The binder covers a surface of the Bacteroidota transcriptional regulator MraZ that is built mostly from helices, with adjoining strands and loops. Isoleucine, methionine and aromatic side chains lie there among acidic and basic ones.

Target sequence: MFVGEYIVKLDAKGRIAFPSGLKKQIPAEDLEKPFVVKKDIYEPCLILYPEQEWDTHMSIMKRKLNPFNRVHARIIRDYHRDSARLPFDGSFRLLIPKKLLDDVNIDKEMVLAGQEGKIEIWSKEEYDKQRMDQEVFAKNIEEILGNDTNFYE

Starting minibinder, 63 residues: QSEEEDERQEEAVAQIIAEAPDSGNIEELKRAIRIVRKGKSPRARNLETQAEIALLELKLAQQ

Modelled complex:
């Protein structure tokens, strides 16, 4: 699973060199497989999925969505529209679509942060803001778990 | 303690998701997503997807 934080820069063509620290965490049988990049629906970041992790994520999503429900059909379309399959090139670089980079305000520099089965991609500014929210996150857990109203009742 | 607390967290998040259509509490769903995104279990992954769907449903209903 992916752990660690790496600062990377775009080259002139919009590619990033995949960090060696993250590459080492890819099983050897998966090194030739593409990643899928998707704009996160909640956070101002991109999420980079190994192909198998993406397939699992979509399988869960499809089981819970009803394609005959108009709202769910729109969710499915929008989810696919905001994603892209990214094969590695011969130098183990990924070409990230400019639209996706613009959507999360990445111009030159980004943070790749391992998150178990996937990698988050943030602008440096948004990443630093997210780290400040860790203290708020701990308080939010207390509100959910420490509330006198037991959610199991 | 960590596994038992993770299970309690997951159950609390499941309840938030179940109540979301009635409560309309988008901010609570966002917090629930943050909690389960840090989880490592198959249930946490499933709950993250459920919470994402519930959030999208609420946002679209408010459009």
């Amino acid at each position: 699973m992916f752990v660690g934080e790496y600062i990377v820069k775009l080259d002139a063509k919009g590619r990033i060199a995949f960090p060696s620290g993250l590459k080492k965490q890819i099983p050897a049988e998966d090194l030739e497989k593409p990643f899928v990049v998707k704009k996160d629906i909640y956070e101002p970041c991109l999420i980079l999925y190994p192909e198998q992790e993406w397939d699992t994520h979509m399988s869960i999503m499809k089981r819970k969505l009803n394609p005959f429900n108009r709202v769910h059909a729109r969710i499915i379309r929008d989810y696919h529209r905001d994603s892209a399959r990214l094969p590695f090139d011969g130098s183990f670089r990924l070409l990230i679509p400019k639209k996706l980079l613009d959507d999360v305000n990445i111009d030159k520099e980004m943070v790749l942060a391992g998150q178990e089965g996937k990698i988050e991609i943030w602008s440096k500014e948004e990443y630093d803001k997210q780290r400040m929210d860790q203290e708020v996150f701990a308080k939010n857990i207390e509100e959910i778990l420490g509330n006198d109203t037991n959610f199991y009742e | 303690q960590s596994e038992e607390e993770d299970e309690r967290q997951e159950e609390a998040v499941a309840q938030i998701i179940a109540e979301a259509p009635d409560s309309g509490n988008i901010e609570e769903l966002k917090r629930a997503i943050r909690i389960v995104r840090k989880g490592k279990s198959p249930r946490a992954r499933n709950l993250e997807t459920q919470a994402e769907i519930a959030l999208l449903e609420l946002k679209l209903a408010q459009q």

All structures and binding effects described here are computed, and only experiments could confirm them. Each variant is made from the working design, the best so far, and compared with it. Edits always refer to the binder.

The first variant combines Arg31→Met in helix 2 with Arg45→Ala and Leu56→Gln in helix 3, and it ranks worse than the start. Neither sequence can be placed reliably on the target, so contacts cannot explain the difference.

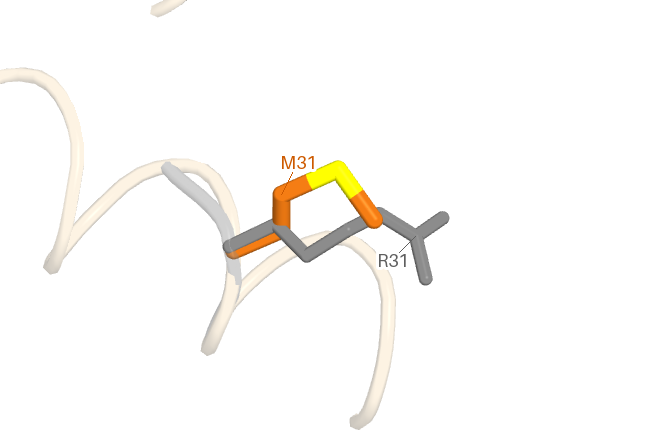
Arg31→Met, with the old binder laid onto the new pose and the old side chain gray and the new one orange; target residues, blue in close-ups, are too distant to be drawn here. In every panel, a dashed line is a polar contact in that particular model; the text counts only contacts that most of the models share.

With Glu7→Asp and Gln9→Glu in helix 1, together with Leu56→Gln, computed binding goes down. The binder's placement remains uncertain, and the starting sequence is still the working design.

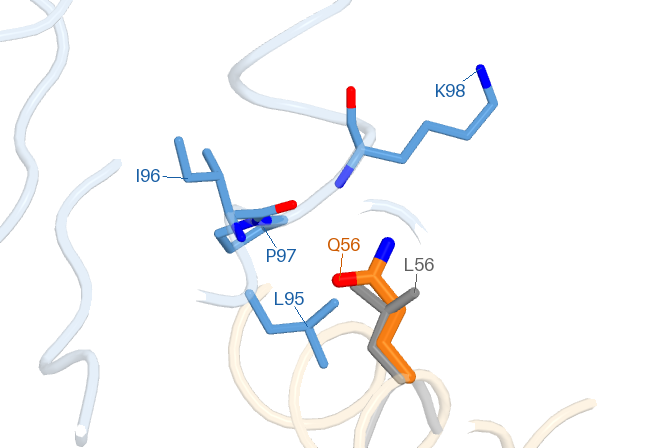
Leu56→Gln, with the old binder laid onto the new pose, near target Leu95, Ile96, Pro97 and Lys98.

Thr49→Val, a single edit in helix 3, is predicted to strengthen binding greatly. The binder now takes up a defined position, with Val49 against Ile60 and Met61 of a target helix. Valine has nearly the shape of threonine but carries a methyl in place of the hydroxyl, so it probably fits this nonpolar patch without the cost of burying a polar group. This variant becomes the working design.

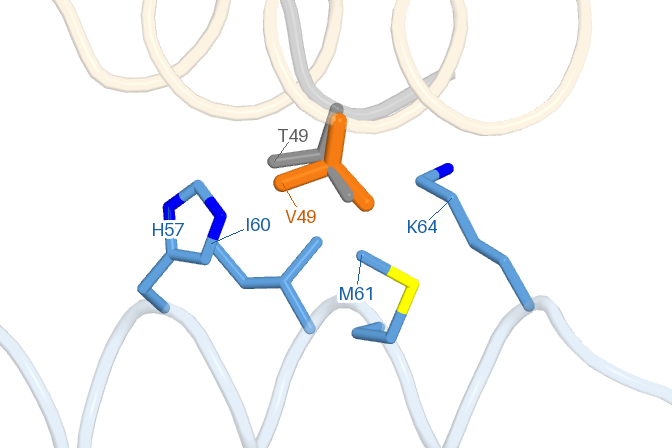
Thr49→Val beside target His57, Ile60, Met61 and Lys64.

Ala12→Phe in helix 1 leaves computed binding about the same. The alanine has no consistent partner, and the much larger ring only grazes target Leu145, apparently burying too little surface to matter. Alanine stays.

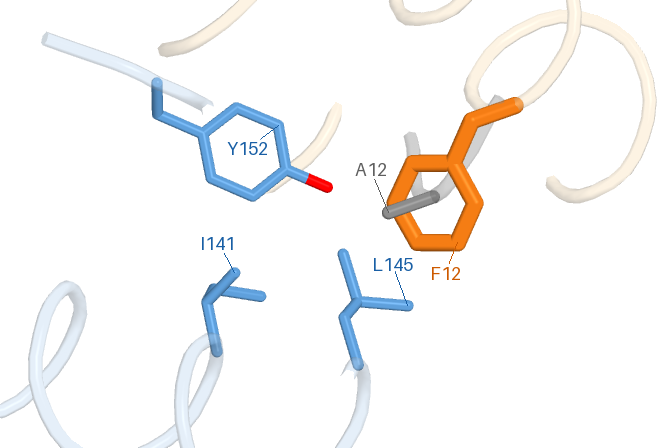
Ala12→Phe with target Ile141, Leu145 and Tyr152.

A variant carrying Glu28→Leu and Ile33→Leu in helix 2, plus Val49→Arg, scores far below the working design. Leu28 rests against target Phe137, but Leu33 loses the isoleucine's contact with target Tyr42. Arg49 hydrogen-bonds to target His57, while binder Glu52 loses its own bond to that residue. The arginine also brings a positive charge onto the nonpolar patch and close to target Lys118, a plausible penalty, although the edits are not separated.

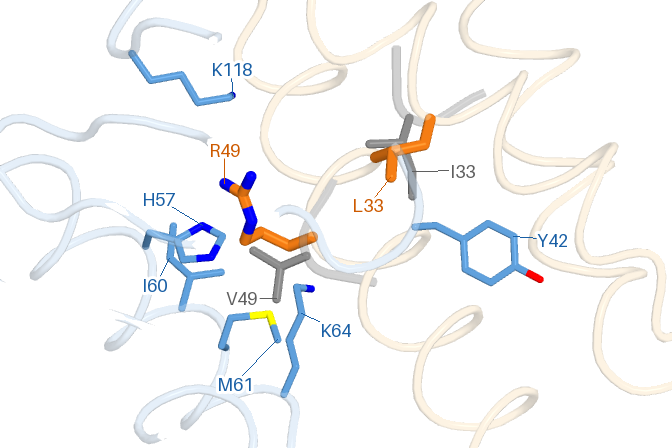
Val49→Arg and Ile33→Leu with target Tyr42, His57, Ile60, Met61, Lys64 and Lys118.

After Asn46→Glu in helix 3, computed binding goes up. Where asparagine hydrogen-bonds to target Lys64, glutamate forms salt bridges with target Arg63 and Lys64 and also lies against Ile60 of the same helix. A negative charge seems to suit these neighbouring basic residues better than a neutral amide, and Glu46 is carried forward.

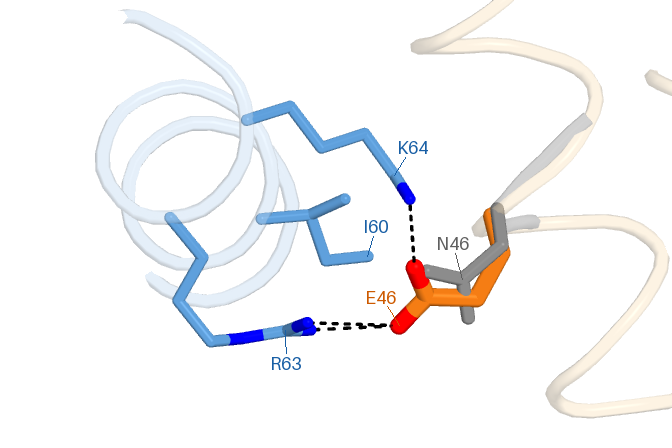
Asn46→Glu with target Ile60, Arg63 and Lys64.

Lys40→Pro, in the loop between helices 2 and 3, ranks about level with the working design. Lysine lies against target Glu116 and proline hardly reaches it, which suggests that this contact contributes little. The edit is not adopted here.

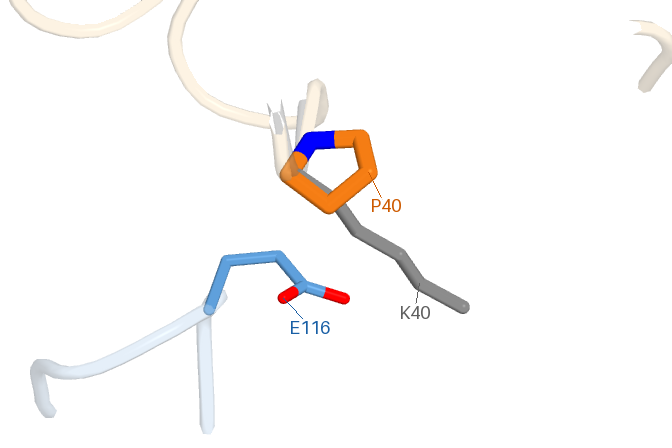
Lys40→Pro next to target Glu116.

Together, Gln15→Leu in helix 1, Val49→Phe and Leu56→Tyr are predicted to weaken binding greatly. The binder no longer has a dependable placement. In the working design, Gln15 makes no lasting contact, whereas Val49 sits on target His57, Ile60 and Met61, and Leu56 on target Ile41 and Ile75. Aromatic rings may be too bulky for one or both of these sites.

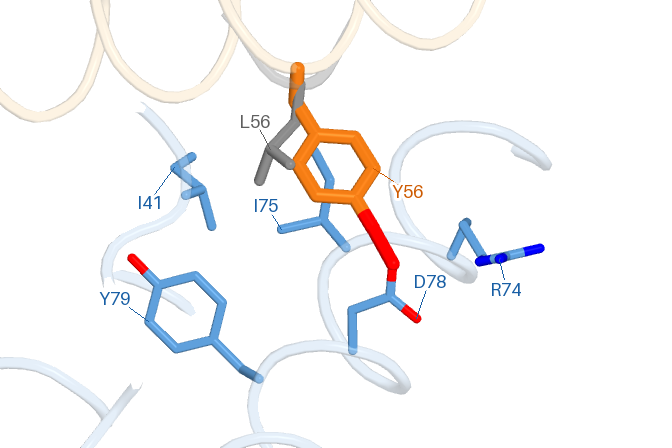
Leu56→Tyr among target Ile41, Arg74, Ile75, Asp78 and Tyr79.

Combining Arg34→Lys in helix 2 with Val49→Thr and Leu56→Tyr sends computed binding sharply down. Lys34 still touches the target but lacks the arginine's salt bridge to target Glu120 and hydrogen bond to target Gln130. Tyr56 keeps the leucine's partners, although binder Leu60 loses contact with target Ile75. Thr49 returns a hydroxyl to the nonpolar patch, making it a likely contributor given the earlier single edit, but all three changes may matter.

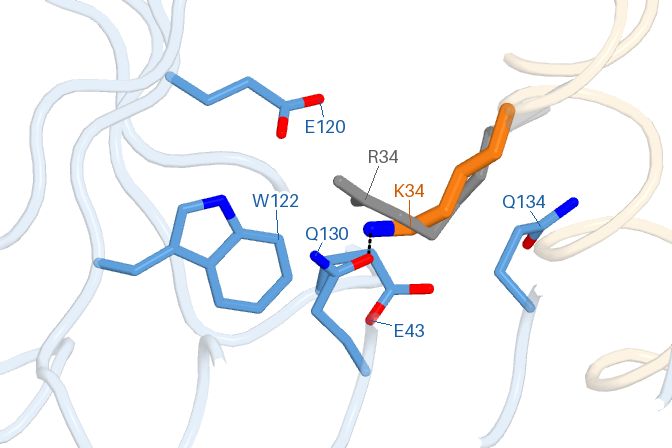
Arg34→Lys with target Glu43, Glu120, Trp122, Gln130 and Gln134.

The loop edit Gly39→Gln, joined by Gln50→Glu and Leu60→Ile in helix 3, scores above the working design. Position 39 only brushes target Glu116 either way. Glu50 adds a salt bridge to the existing contact with target Lys64, and Ile60 reaches target Val71 while keeping the leucine's contacts with target Arg74 and Ile75. Charge pairing and fuller packing could each help, and all three edits enter the working design.

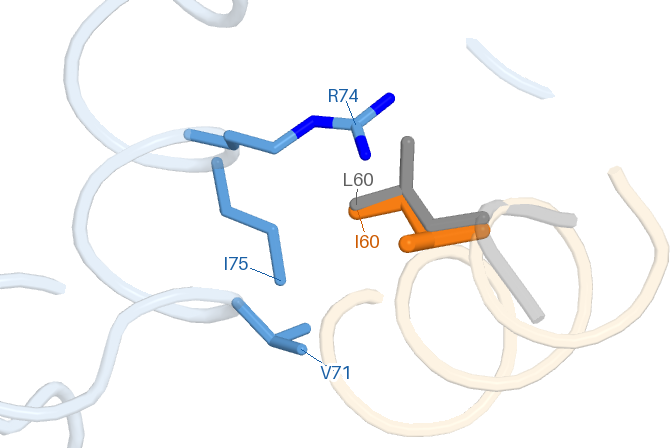
Leu60→Ile against target Val71, Arg74 and Ile75.

With Arg8→Lys in helix 1, Glu28→Met and Val49→Phe, the design ranks far worse. Position 8 stays at the fringe of the interface, and Met28 makes fuller contact with target Phe137. Phe49 keeps the valine's partners and extends to target Lys64, while binder Glu46 stops packing against that lysine and binder Glu52 loses its hydrogen bond to target His57. The ring may be crowding its neighbours.

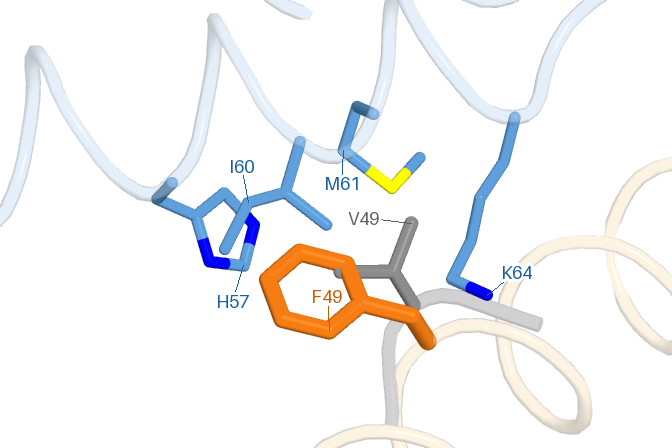
Val49→Phe with target His57, Ile60, Met61 and Lys64.

Glu11→Leu in helix 1, Gln39→Leu and Val49→Tyr give a variant whose computed binding is far lower. Leu11 gains a contact with target Tyr152, and position 39 remains marginal. Tyr49 spreads to target Lys64 as phenylalanine does, with the same losses at binder Glu46 and Glu52. Seeing this pattern with different accompanying edits supports the inference that position 49 has little room.

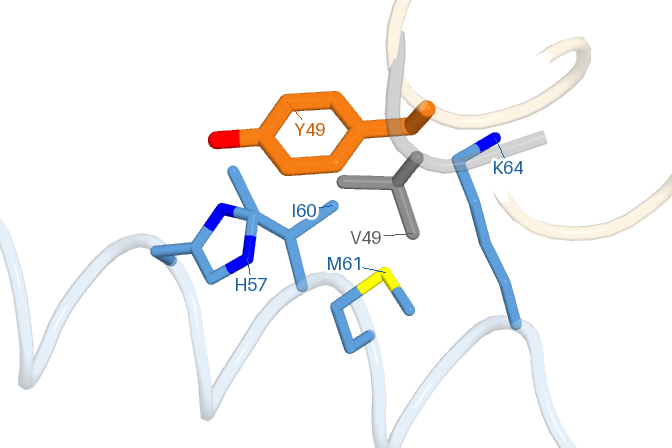
Val49→Tyr with target His57, Ile60, Met61 and Lys64.

Three lysine edits, Arg31→Lys, Glu52→Lys and Ile60→Lys, are predicted to weaken binding severely. Position 31 stays on target Phe137. In helix 3, Lys52 turns a like-charge approach to target Asp40 into a salt bridge, but trades hydrogen bonds with target His57 and Tyr79 for one with target Tyr49. Lys60 loses target Ile75 and puts a positive charge beside target Arg74, while binder Ile33 and Arg37 part from target Tyr42. The new salt bridge apparently cannot offset these combined costs.

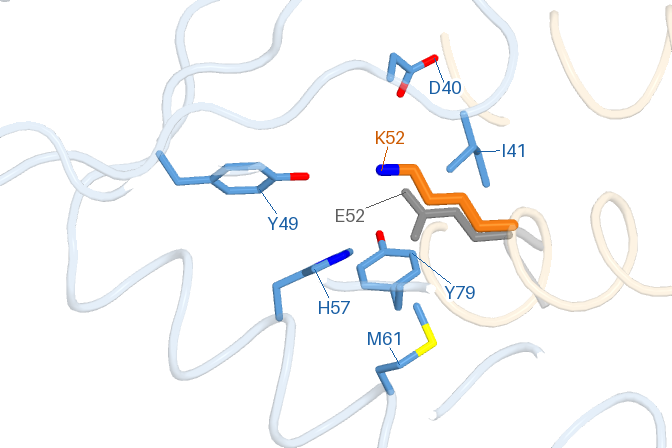
Glu52→Lys among target Asp40, Ile41, Tyr49, His57, Met61 and Tyr79.

On its own, Glu46→Lys scores below the working design. The salt bridges to target Arg63 and Lys64 disappear, and the lysine merely skims target Ile60 and Lys64. Glutamate thus ranks above both a neutral and a positive residue here, as expected if charge complementarity matters.

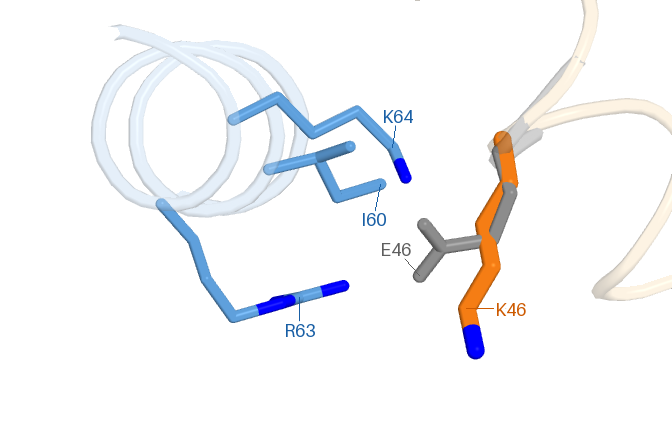
Glu46→Lys with target Ile60, Arg63 and Lys64.

When Gln15→Leu accompanies Arg37→His in helix 2 and Lys59→Trp in helix 3, computed binding goes down. Leu15 has no regular partner. His37 hydrogen-bonds to the backbone of target Gln115, giving up the arginine's salt bridge to target Asp40 and hydrogen bond to target Tyr42. Trp59 loses the lysine's bond to the backbone of target Ile41 and makes only glancing contacts. The lost polar interactions at either position could account for the decline.

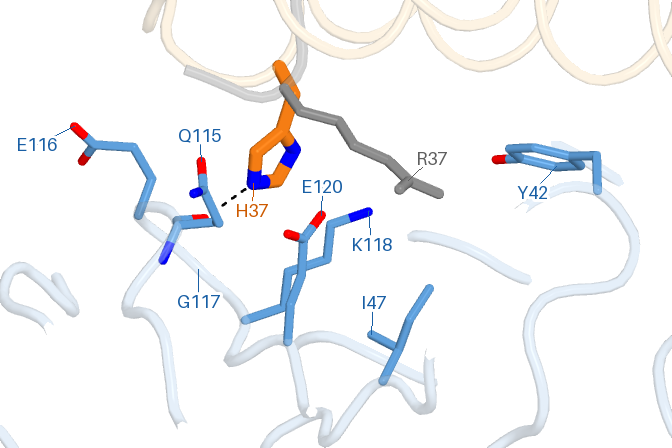
Arg37→His near target Tyr42, Gln115, Lys118 and Glu120.

A variant with Glu28→Gly, Arg31→Ala and Lys40→Pro ranks better. Gly28 gives up a faint contact with target Phe137, Ala31 still rests on that ring, and Pro40 scarcely meets target Glu116. Binder Arg34 now also reaches target Phe137, and binder Ile35 meets target Ile141. Shorter side chains may let helix 2 settle closer, and proline alone was neutral in an earlier working design, but no single edit can be credited. All three are kept.

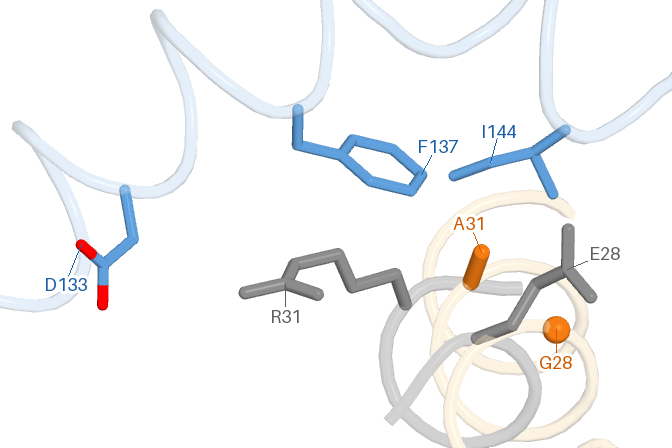
Arg31→Ala and Glu28→Gly with target Asp133, Phe137 and Ile144.

This variant is the best overall, ranking far better than the start and forming a confidently predicted interface. It carries Glu28→Gly, Arg31→Ala, Gly39→Gln, Lys40→Pro, Asn46→Glu, Thr49→Val, Gln50→Glu and Leu60→Ile.

Final sequence: QSEEEDERQEEAVAQIIAEAPDSGNIEGLKAAIRIVRKQPSPRARELEVEAEIALLELKIAQQ

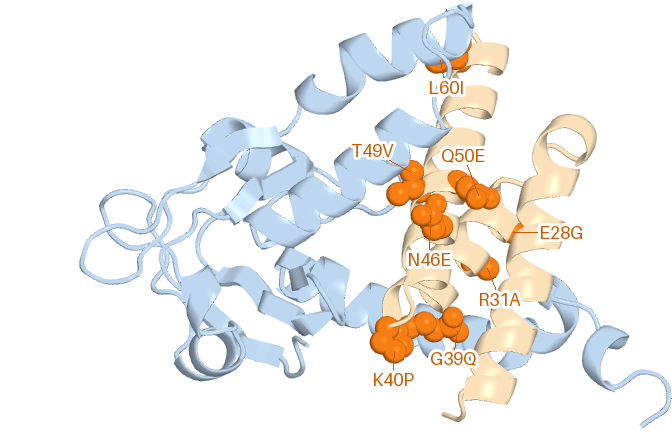
The whole final complex, with the target pale blue, the binder pale orange and the side chains that differ from the start shown as orange spheres.

Against this surface of MraZ, the predictions favor a binder whose helix 3 presents an aliphatic face: a small, nonpolar Val49 on target Ile60 and Met61, Leu56 on target Ile41, Ile75 and Tyr79, and Ile60 on target Val71 and Ile75. They favor acidic side chains alongside it, most clearly Glu46 facing target Arg63 and Lys64, with Glu50 sharing that lysine and Glu52 hydrogen-bonding to target His57 and Tyr79.

On helix 2, where the evidence comes only from combined edits, the preferred model places Ala31 and Ile35 against target Phe137, and Arg34 and Arg37 against the target's acidic residues. The single edits at binder positions 12 and 40 make little computed difference. The predictions argue against a polar, charged or aromatic residue at binder position 49 and a positive charge at 46, and, less certainly, against tyrosine at 56 or lysine at 52 and 60.